Side-chain chemistry of a minibinder against an FHA domain-containing protein

A surface that mixes exposed nonpolar groups with charges of both signs asks a binder to cover the former while pairing the latter. The target here, an FHA domain-containing protein from Eubacteriales, posed this problem: its strands displayed tyrosine, cysteine and methionine among arginines and glutamates, and its basic N-terminal segment carried a tryptophan. All structures and binding outcomes described here came from computation, and none was measured.

Target sequence: MLRKMRKWKMNRKQVKNEGEYTPWIHLKDVHDKTRVYEYKLEGCMVVGRDPHLCDVAIVEEPTVSGRQCRLYTEENEVYLMDLDGTNPTYHNNVKVVEDVTLRSGDVISFGEMDFYVEIK

Starting binder sequence: SEEELQRLIVRIVDQMIDQAEEEAEEVGGEEGDEAYDEVREIIEALIAAYKDTNENFAFILKLKARRVERLQEEFREAQAQ

Computed backbone of the complex, before any changes:
């Protein structure tokens, strides 16, 4: 027998106090201070042009990919990941190839868009 | 709803990871390693179930699998001391 059976305990009231880091992400357009996108990051969020595919949709911006990048949380940090769209994602003017830590005050860029990031 | 089910699945997966960690710390050795392997297998089955129908949820589950891998590696390193 190569398989072992394990009894898992499932308890509705066994809600851990660990580690639900659900910050608010603010993306503030560098070139238009009236354009701000705000989203509560519960696990992950997709940013791009297509409102059917993204949690934050930057509509009517043809230089933004349909699915441009993903932000996600892991171990109480926020990470930025490129989704291999038409245009690259940049973090502080560096092309994102491997996932990078995202912090307040950073700038993310893709297409003709530049956003200041605040993580609250 | 589908979202309520997904939140429940995440909660259950998190509980299984915590229980695997507690058991591994208690028993050690190969039995501890197997506790992590079992939860990894369950998470991978969930990923496979969702990868074509809910890519964002599958991604969240992949993050859970990465957490288990890190915990298991830390466990193996501690056992080697």
């Amino acid at each position: 027998m190569l398989r072992k059976m394990r009894k898992w305990k499932m308890n509705r009231k066994q809600v851990k106090n660990e580690g639900e880091y659900t910050p608010w992400i603010h993306l503030k357009d560098v070139h238009d201070k009236t354009r701000v996108y705000e989203y509560k990051l519960e696990g992950c969020m997709v940013v791009g042009r297509d409102p059917h595919l993204c949690d934050v949709a930057i509509v009517e911006e043809p230089t933004v990919s349909g699915r441009q990048c993903r932000l996600y949380t892991e171990e109480n940090e926020v990470y930025l990941m490129d989704l291999d769209g038409t245009n690259p994602t940049y973090h502080n003017n560096v092309k994102v190839v491997e996932d990078v830590t995202l912090r307040s005050g950073d700038v993310i860029s893709f297409g003709e868009m530049d956003f200041y990031v605040e993580i609250k | 709803s589908e979202e309520e089910l997904q939140r429940l699945i995440v909660r259950i997966v998190d509980q299984m990871i915590d229980q695997a960690e507690e058991e591994a710390e208690e028993v050690g050795g190969e039995e501890g390693d197997e506790a992590y392997d079992e939860v990894r297998e369950i998470i991978e089955a969930l990923i496979a179930a969702y990868k074509d129908t809910n890519e964002n949820f599958a991604f969240i589950l992949k993050l859970k699998a990465r957490r288990v891998e890190r915990l298991q590696e830390e466990f193996r390193e501690a056992q080697a001391q």

The binder had 81 residues in three helices. Helices 1 and 2 met the target's N-terminal segment around Arg6 and Trp8, while helix 3 lay across target Cys44, Arg70 and Tyr72. Each candidate was made by mutating the running best, initially this starting binder, and was judged against it.

Asp14Asn + Asp18Asn + Asn54His increased predicted affinity and became the running best. On helix 1, Asn14 formed a hydrogen bond to target Glu20 that the aspartate had lacked, and binder Lys64 gained a salt bridge to the same glutamate. Position 18 let go of target Lys16, and loop position 54 had no partner before or after. Removing negative charge near a target carboxylate plausibly helped, although no mutation was tested alone.

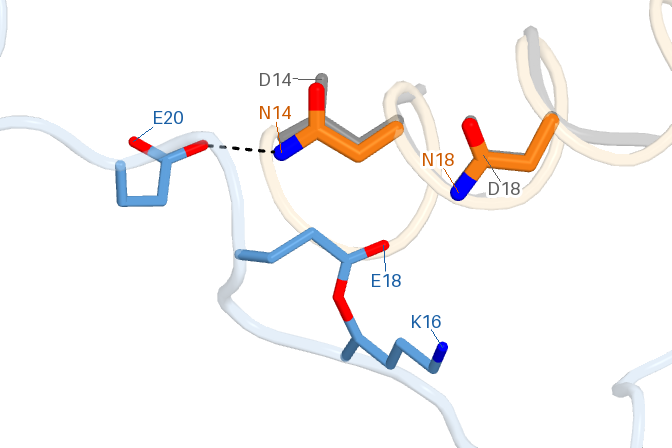
Asp18Asn and Asp14Asn with target Lys16, Glu18 and Glu20, showing old side chains in gray, new ones in orange and target residues in blue. The close-ups each come from a single predicted structure, whose polar contacts are dashed; the description keeps to bonds found in a majority of the models.

Glu23His decreased predicted affinity. The helix 1 glutamate had rested against target Arg6 and formed a salt bridge with it, whereas histidine made no lasting contact. The binder shifted, and other helix 1 residues lost their packing with target Trp8 and Met10. A mostly neutral histidine was probably a poor substitute for an acid facing arginine.

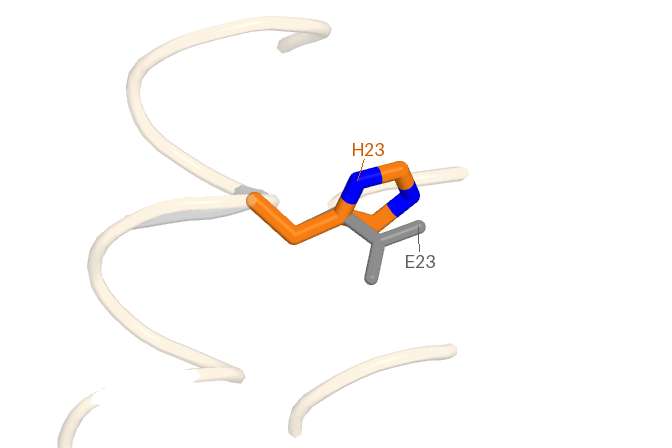
Glu23His, with the old binder superimposed on the new pose.

Gln19Asn + Glu34Asn + Leu63Ile left predicted affinity about the same and was not kept. The shorter Asn19 lost target Trp8 and the backbone of target Lys9, position 34 gave up a marginal contact with target Arg6, and the binder moved. On helix 3, Ile63 still met target Tyr72 and also reached Glu74, suggesting that a similarly sized hydrophobic residue could serve there.

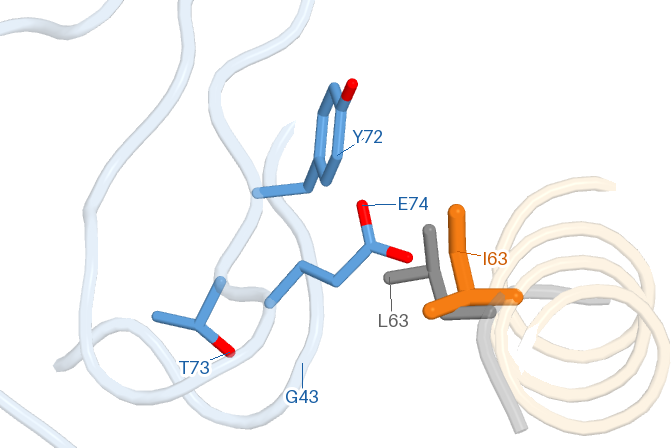
Leu63Ile with target Gly43, Tyr72, Thr73 and Glu74.

The predicted effect of Arg11Leu was neutral, so the running best stood. This helix 1 arginine had only grazed target Val15 and Asn17, and leucine found no partner. Packing with target Trp8 and Met10 disappeared again as the pose shifted, which suggested that those contacts were dispensable.

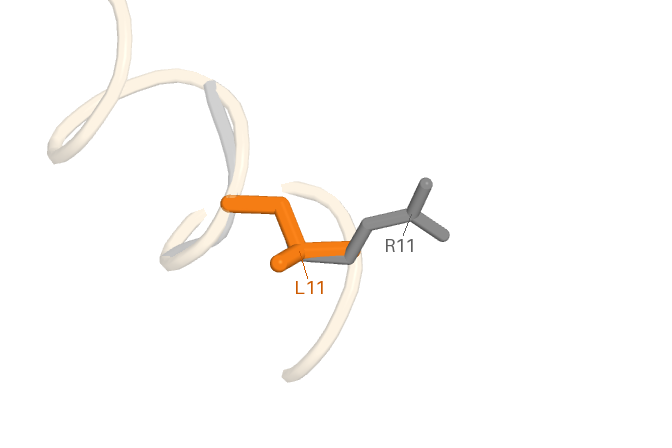
Arg11Leu, with the old binder superimposed on the new pose.

Ala20Ile + Glu23Trp + Glu38Asp had a negative predicted effect. Glu23 and helix 2 residue Glu38 had both formed salt bridges with target Arg6, and Ala20 had brushed target Trp8. None of the replacements held a contact in the shifted pose. Removing one acid and shortening the other may have cost the binder its grip on that arginine.

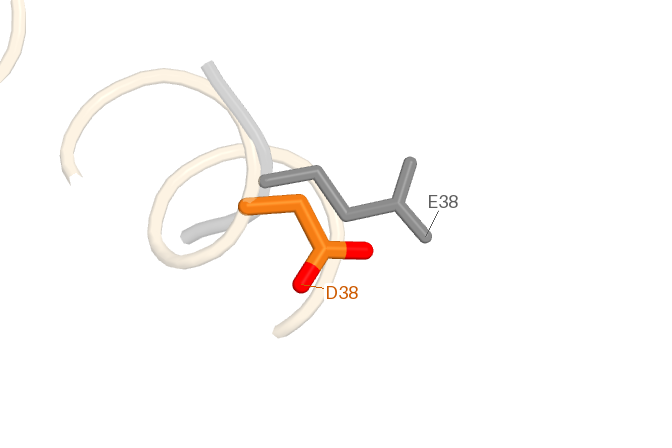
Glu38Asp, with the old binder superimposed on the new pose.

With Glu23Met + Phe59His, predicted affinity decreased sharply, and the binder could not be placed reliably. Phe59 on helix 3 had nestled among target Cys44, Arg70, Tyr72 and Met81. The smaller, more polar histidine probably suited that patch poorly, but methionine also removed a charge that had paired with target Arg6.

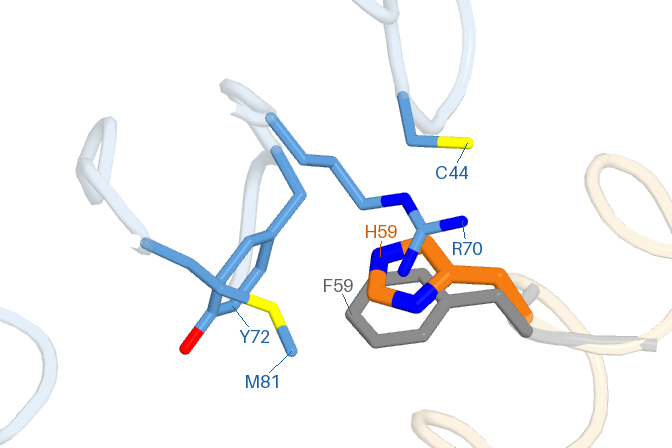
Phe59His, overlaid on the earlier pose, with target Cys44, Arg70, Tyr72 and Met81.

Glu23Lys + Glu38Arg + Arg66Ile had a strongly negative predicted effect and gave no dependable pose. Both acids that had paired with target Arg6 became positive, presumably repelling the basic segment. On helix 3, isoleucine could reproduce neither the hydrogen bond from Arg66 to target Tyr72 nor its salt bridge to target Glu74.

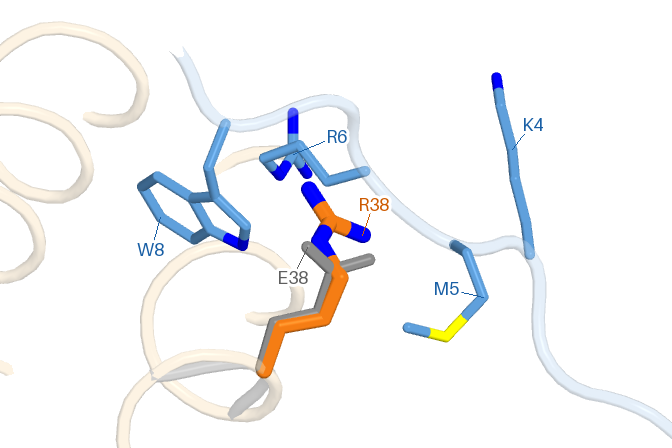
Glu38Arg, overlaid on the earlier pose, with target Lys4, Met5, Arg6 and Trp8.

Arg7Tyr + Gln15Phe + Glu41Asp decreased predicted affinity. Gln15 had touched target Met10 and bonded to the backbone of target Lys9; phenylalanine, which has no polar group, lay against target Val15 instead. The pose shifted, position 7 lost a faint contact with target Glu42, and position 41 lost its salt bridge to target Arg3. The new nonpolar contact apparently did not repay these losses.

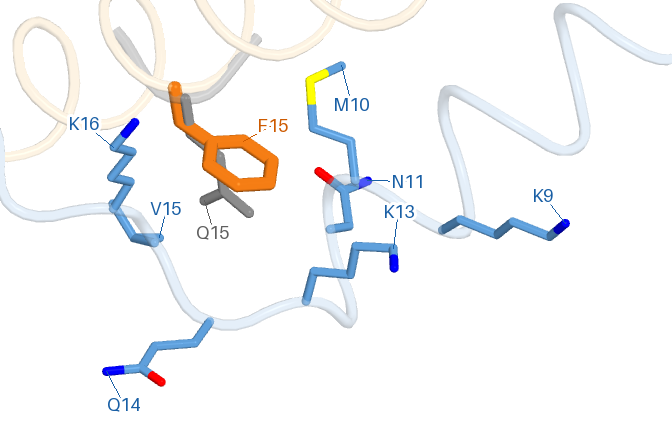
Gln15Phe with nearby target residues, including Lys9, Met10 and Val15.

Glu55Leu + Phe59Gln caused a large decrease in predicted affinity, leaving the binder's placement uncertain. Glu55 had bridged target Arg67 and Arg70, which leucine could not do, and glutamine lacked the ring that had covered the patch around target Cys44. Either loss on helix 3 could have been responsible.

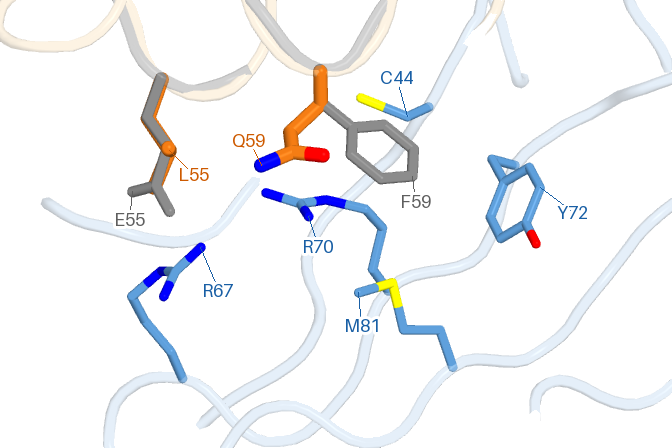
Phe59Gln and Glu55Leu, overlaid on the earlier pose, with target Cys44, Arg67, Arg70, Tyr72 and Met81.

For Glu34Pro + Glu38Asp + Arg70Ser, the predicted effect was negative. Both helix 2 positions lost touch with target Arg6 as the binder shifted, and serine gave up the salt bridges from binder Arg70 to target Glu74 and Glu75. Beyond the lost charge pairs, proline may have disturbed helix 2, since it lacks a backbone amide hydrogen.

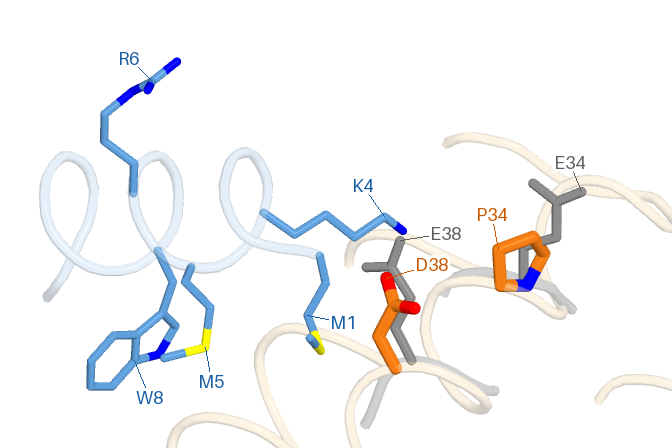
Glu38Asp and Glu34Pro with target Met1, Lys4, Met5, Arg6 and Trp8.

Asn18Phe + Arg66Leu + Arg67Asp greatly decreased predicted affinity. The binder adopted a different pose, in which the previously unengaged position 18 placed its new ring against target Cys44, Arg70 and Tyr72, the patch that binder Phe59 had used. Position 66 lost target Tyr72 and Glu74, and position 67 its light contact with target Glu75. An extra exposed aromatic, combined with fewer charge pairs on helix 3, may have encouraged a poorer arrangement.

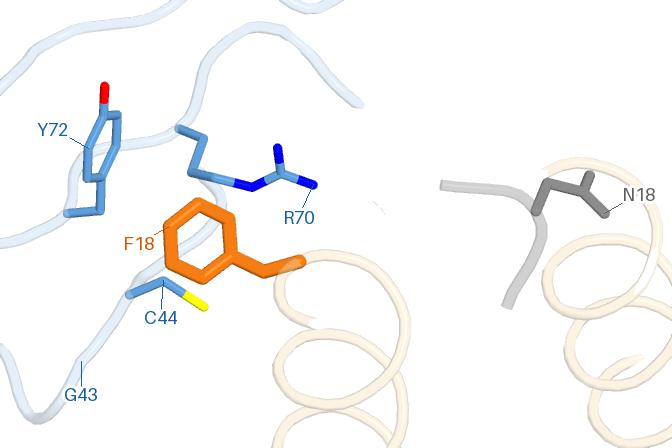
Asn18Phe with target Gly43, Cys44, Arg70 and Tyr72, the old binder superimposed on the new pose.

Glu3Lys + Met16Ile had a positive predicted effect, and both helix 1 mutations were carried forward. Position 3 had no stable partner in either form, and Ile16 lost the methionine's contact with target Trp8. In the shifted pose, binder Gln19 also left target Trp8 and Lys9, and binder Glu23 no longer lay against target Arg6. The contacts did not explain this gain.

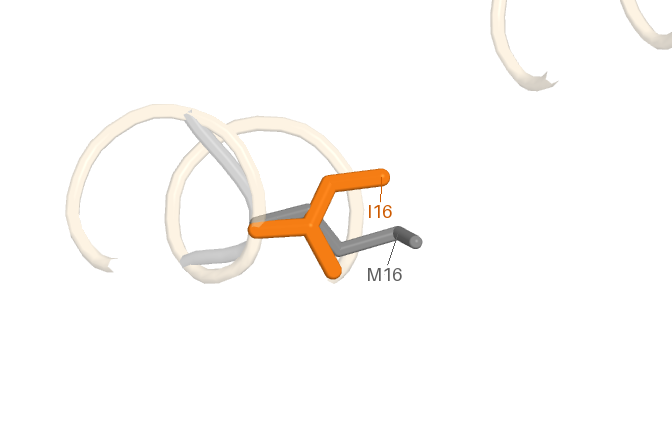
Met16Ile, with the old binder superimposed on the new pose.

Leu63Ala alone decreased predicted affinity steeply, and no reliable pose emerged. Leucine had leaned on target Tyr72, and alanine's methyl group was probably too short to cover that ring. Because isoleucine had been tolerated in an earlier candidate, the requirement appeared to be hydrophobic bulk more than leucine's exact shape.

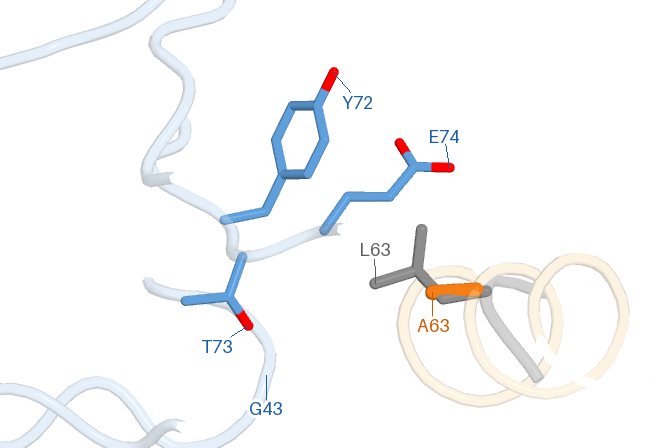
Leu63Ala, with target Gly43, Tyr72, Thr73 and Glu74 nearby.

With Gln6Leu + Leu8Glu + Ile60Val, predicted affinity increased, giving a new running best. Positions 6 and 8 had been unengaged; Leu6 now just reached target Glu42, while Glu8 stayed free. Val60 kept the isoleucine's contacts with target Gly43 and Cys44. As the binder moved, its Lys3 gained a hydrogen bond to target Tyr39 and a salt bridge to target Glu42. These bonds may explain the gain, though which mutation enabled them was unresolved.

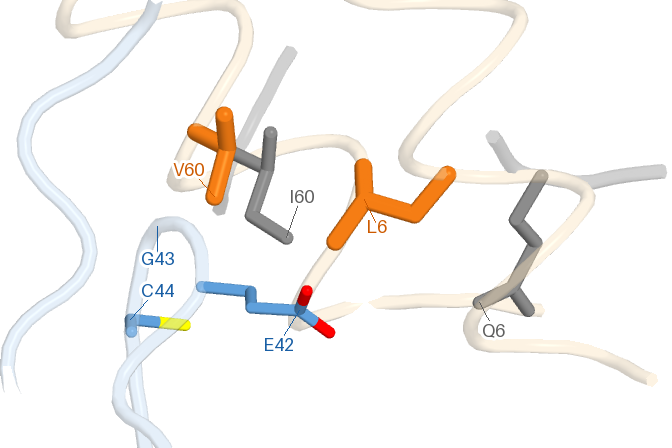
Ile60Val and Gln6Leu with target Glu42, Gly43 and Cys44.

Val10Ile increased predicted affinity and was retained. Both side chains sat against target Glu20, and isoleucine's extra carbon may have filled the space beside helix 1 more snugly. Farther along that helix, the salt bridge to target Lys16 passed from binder Glu21 to Glu22.

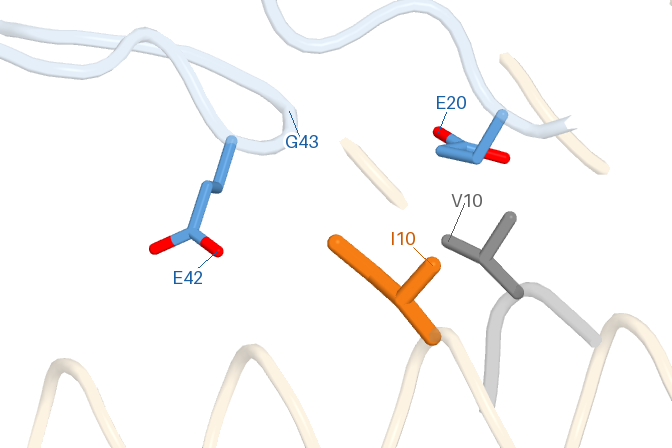
Val10Ile with target Glu20, Glu42 and Gly43.

The predicted effect of Glu21Leu + Arg67Asn + Ala80Pro was strongly negative. Binder Glu21 had only skimmed target Trp8 and Arg12, binder Arg67 had grazed target Val15, and Ala80 had no partner. None of the replacements engaged the target, and a shift pulled binder Lys3 off target Tyr39 and Lys40. The direct losses seemed too small to explain the result; proline might also have distorted the end of helix 3.

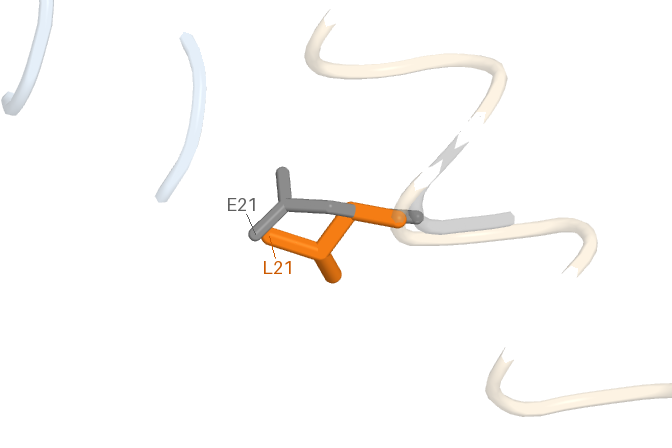
Glu21Leu, with the old binder superimposed on the new pose.

Glu55Asp + Phe59Val sharply decreased predicted affinity and yielded no trustworthy pose. Aspartate kept the charge but may have lacked the reach to bridge target Arg67 and Arg70. Valine remained hydrophobic but offered much less surface to the patch around target Cys44 and Tyr72. The two effects could not be separated.

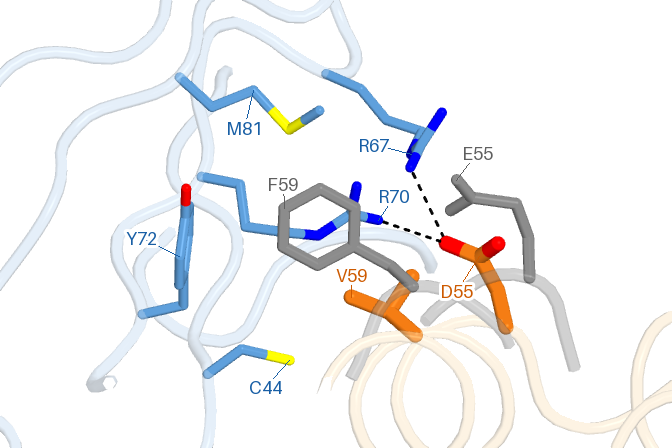
Phe59Val and Glu55Asp with target Cys44, Arg67, Arg70, Tyr72 and Met81.

The overall best was the candidate that added Val10Ile, with a confidently modelled interface and far higher predicted affinity than the start. It carried Glu3Lys + Gln6Leu + Leu8Glu + Val10Ile + Asp14Asn + Met16Ile + Asp18Asn + Asn54His + Ile60Val.

Final binder sequence: SEKELLREIIRIVNQIINQAEEEAEEVGGEEGDEAYDEVREIIEALIAAYKDTHENFAFVLKLKARRVERLQEEFREAQAQ

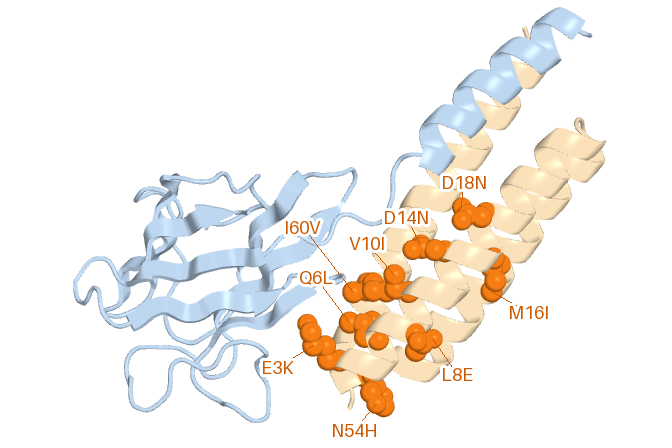
The final complex, with the target in pale blue, the binder in pale orange and side chains that differ from the start as orange spheres.

The predictions favored a hydrophobic center on binder helix 3: phenylalanine at 59, leucine or isoleucine at 63 against target Tyr72, and valine or isoleucine at 60 against target Gly43 and Cys44. Around it, binder Glu55 paired with target Arg67 and Arg70, binder Asn56 bonded to the latter, and binder Arg66 and Arg70 met the acidic patch at target Glu74 and Glu75. Of these positions, only 63 was tested alone. They also favored engaging the target's acidic loops, with binder Lys3 and Arg7 at target Glu42, and binder Ile10, Asn14 and Lys64 at target Glu20.

The changes to avoid, by these predictions, were shrinking positions 59 and 63, stripping the flanking charges and, less certainly, adding helical prolines or a competing exposed aromatic. Candidates that altered binder Glu23 or Glu38 also fared worse while those acids paired with target Arg6. Packing on the target's N-terminal segment appeared more negotiable, since the final binder reached target Trp8 through different residues, Glu25, Phe75 and Ala78.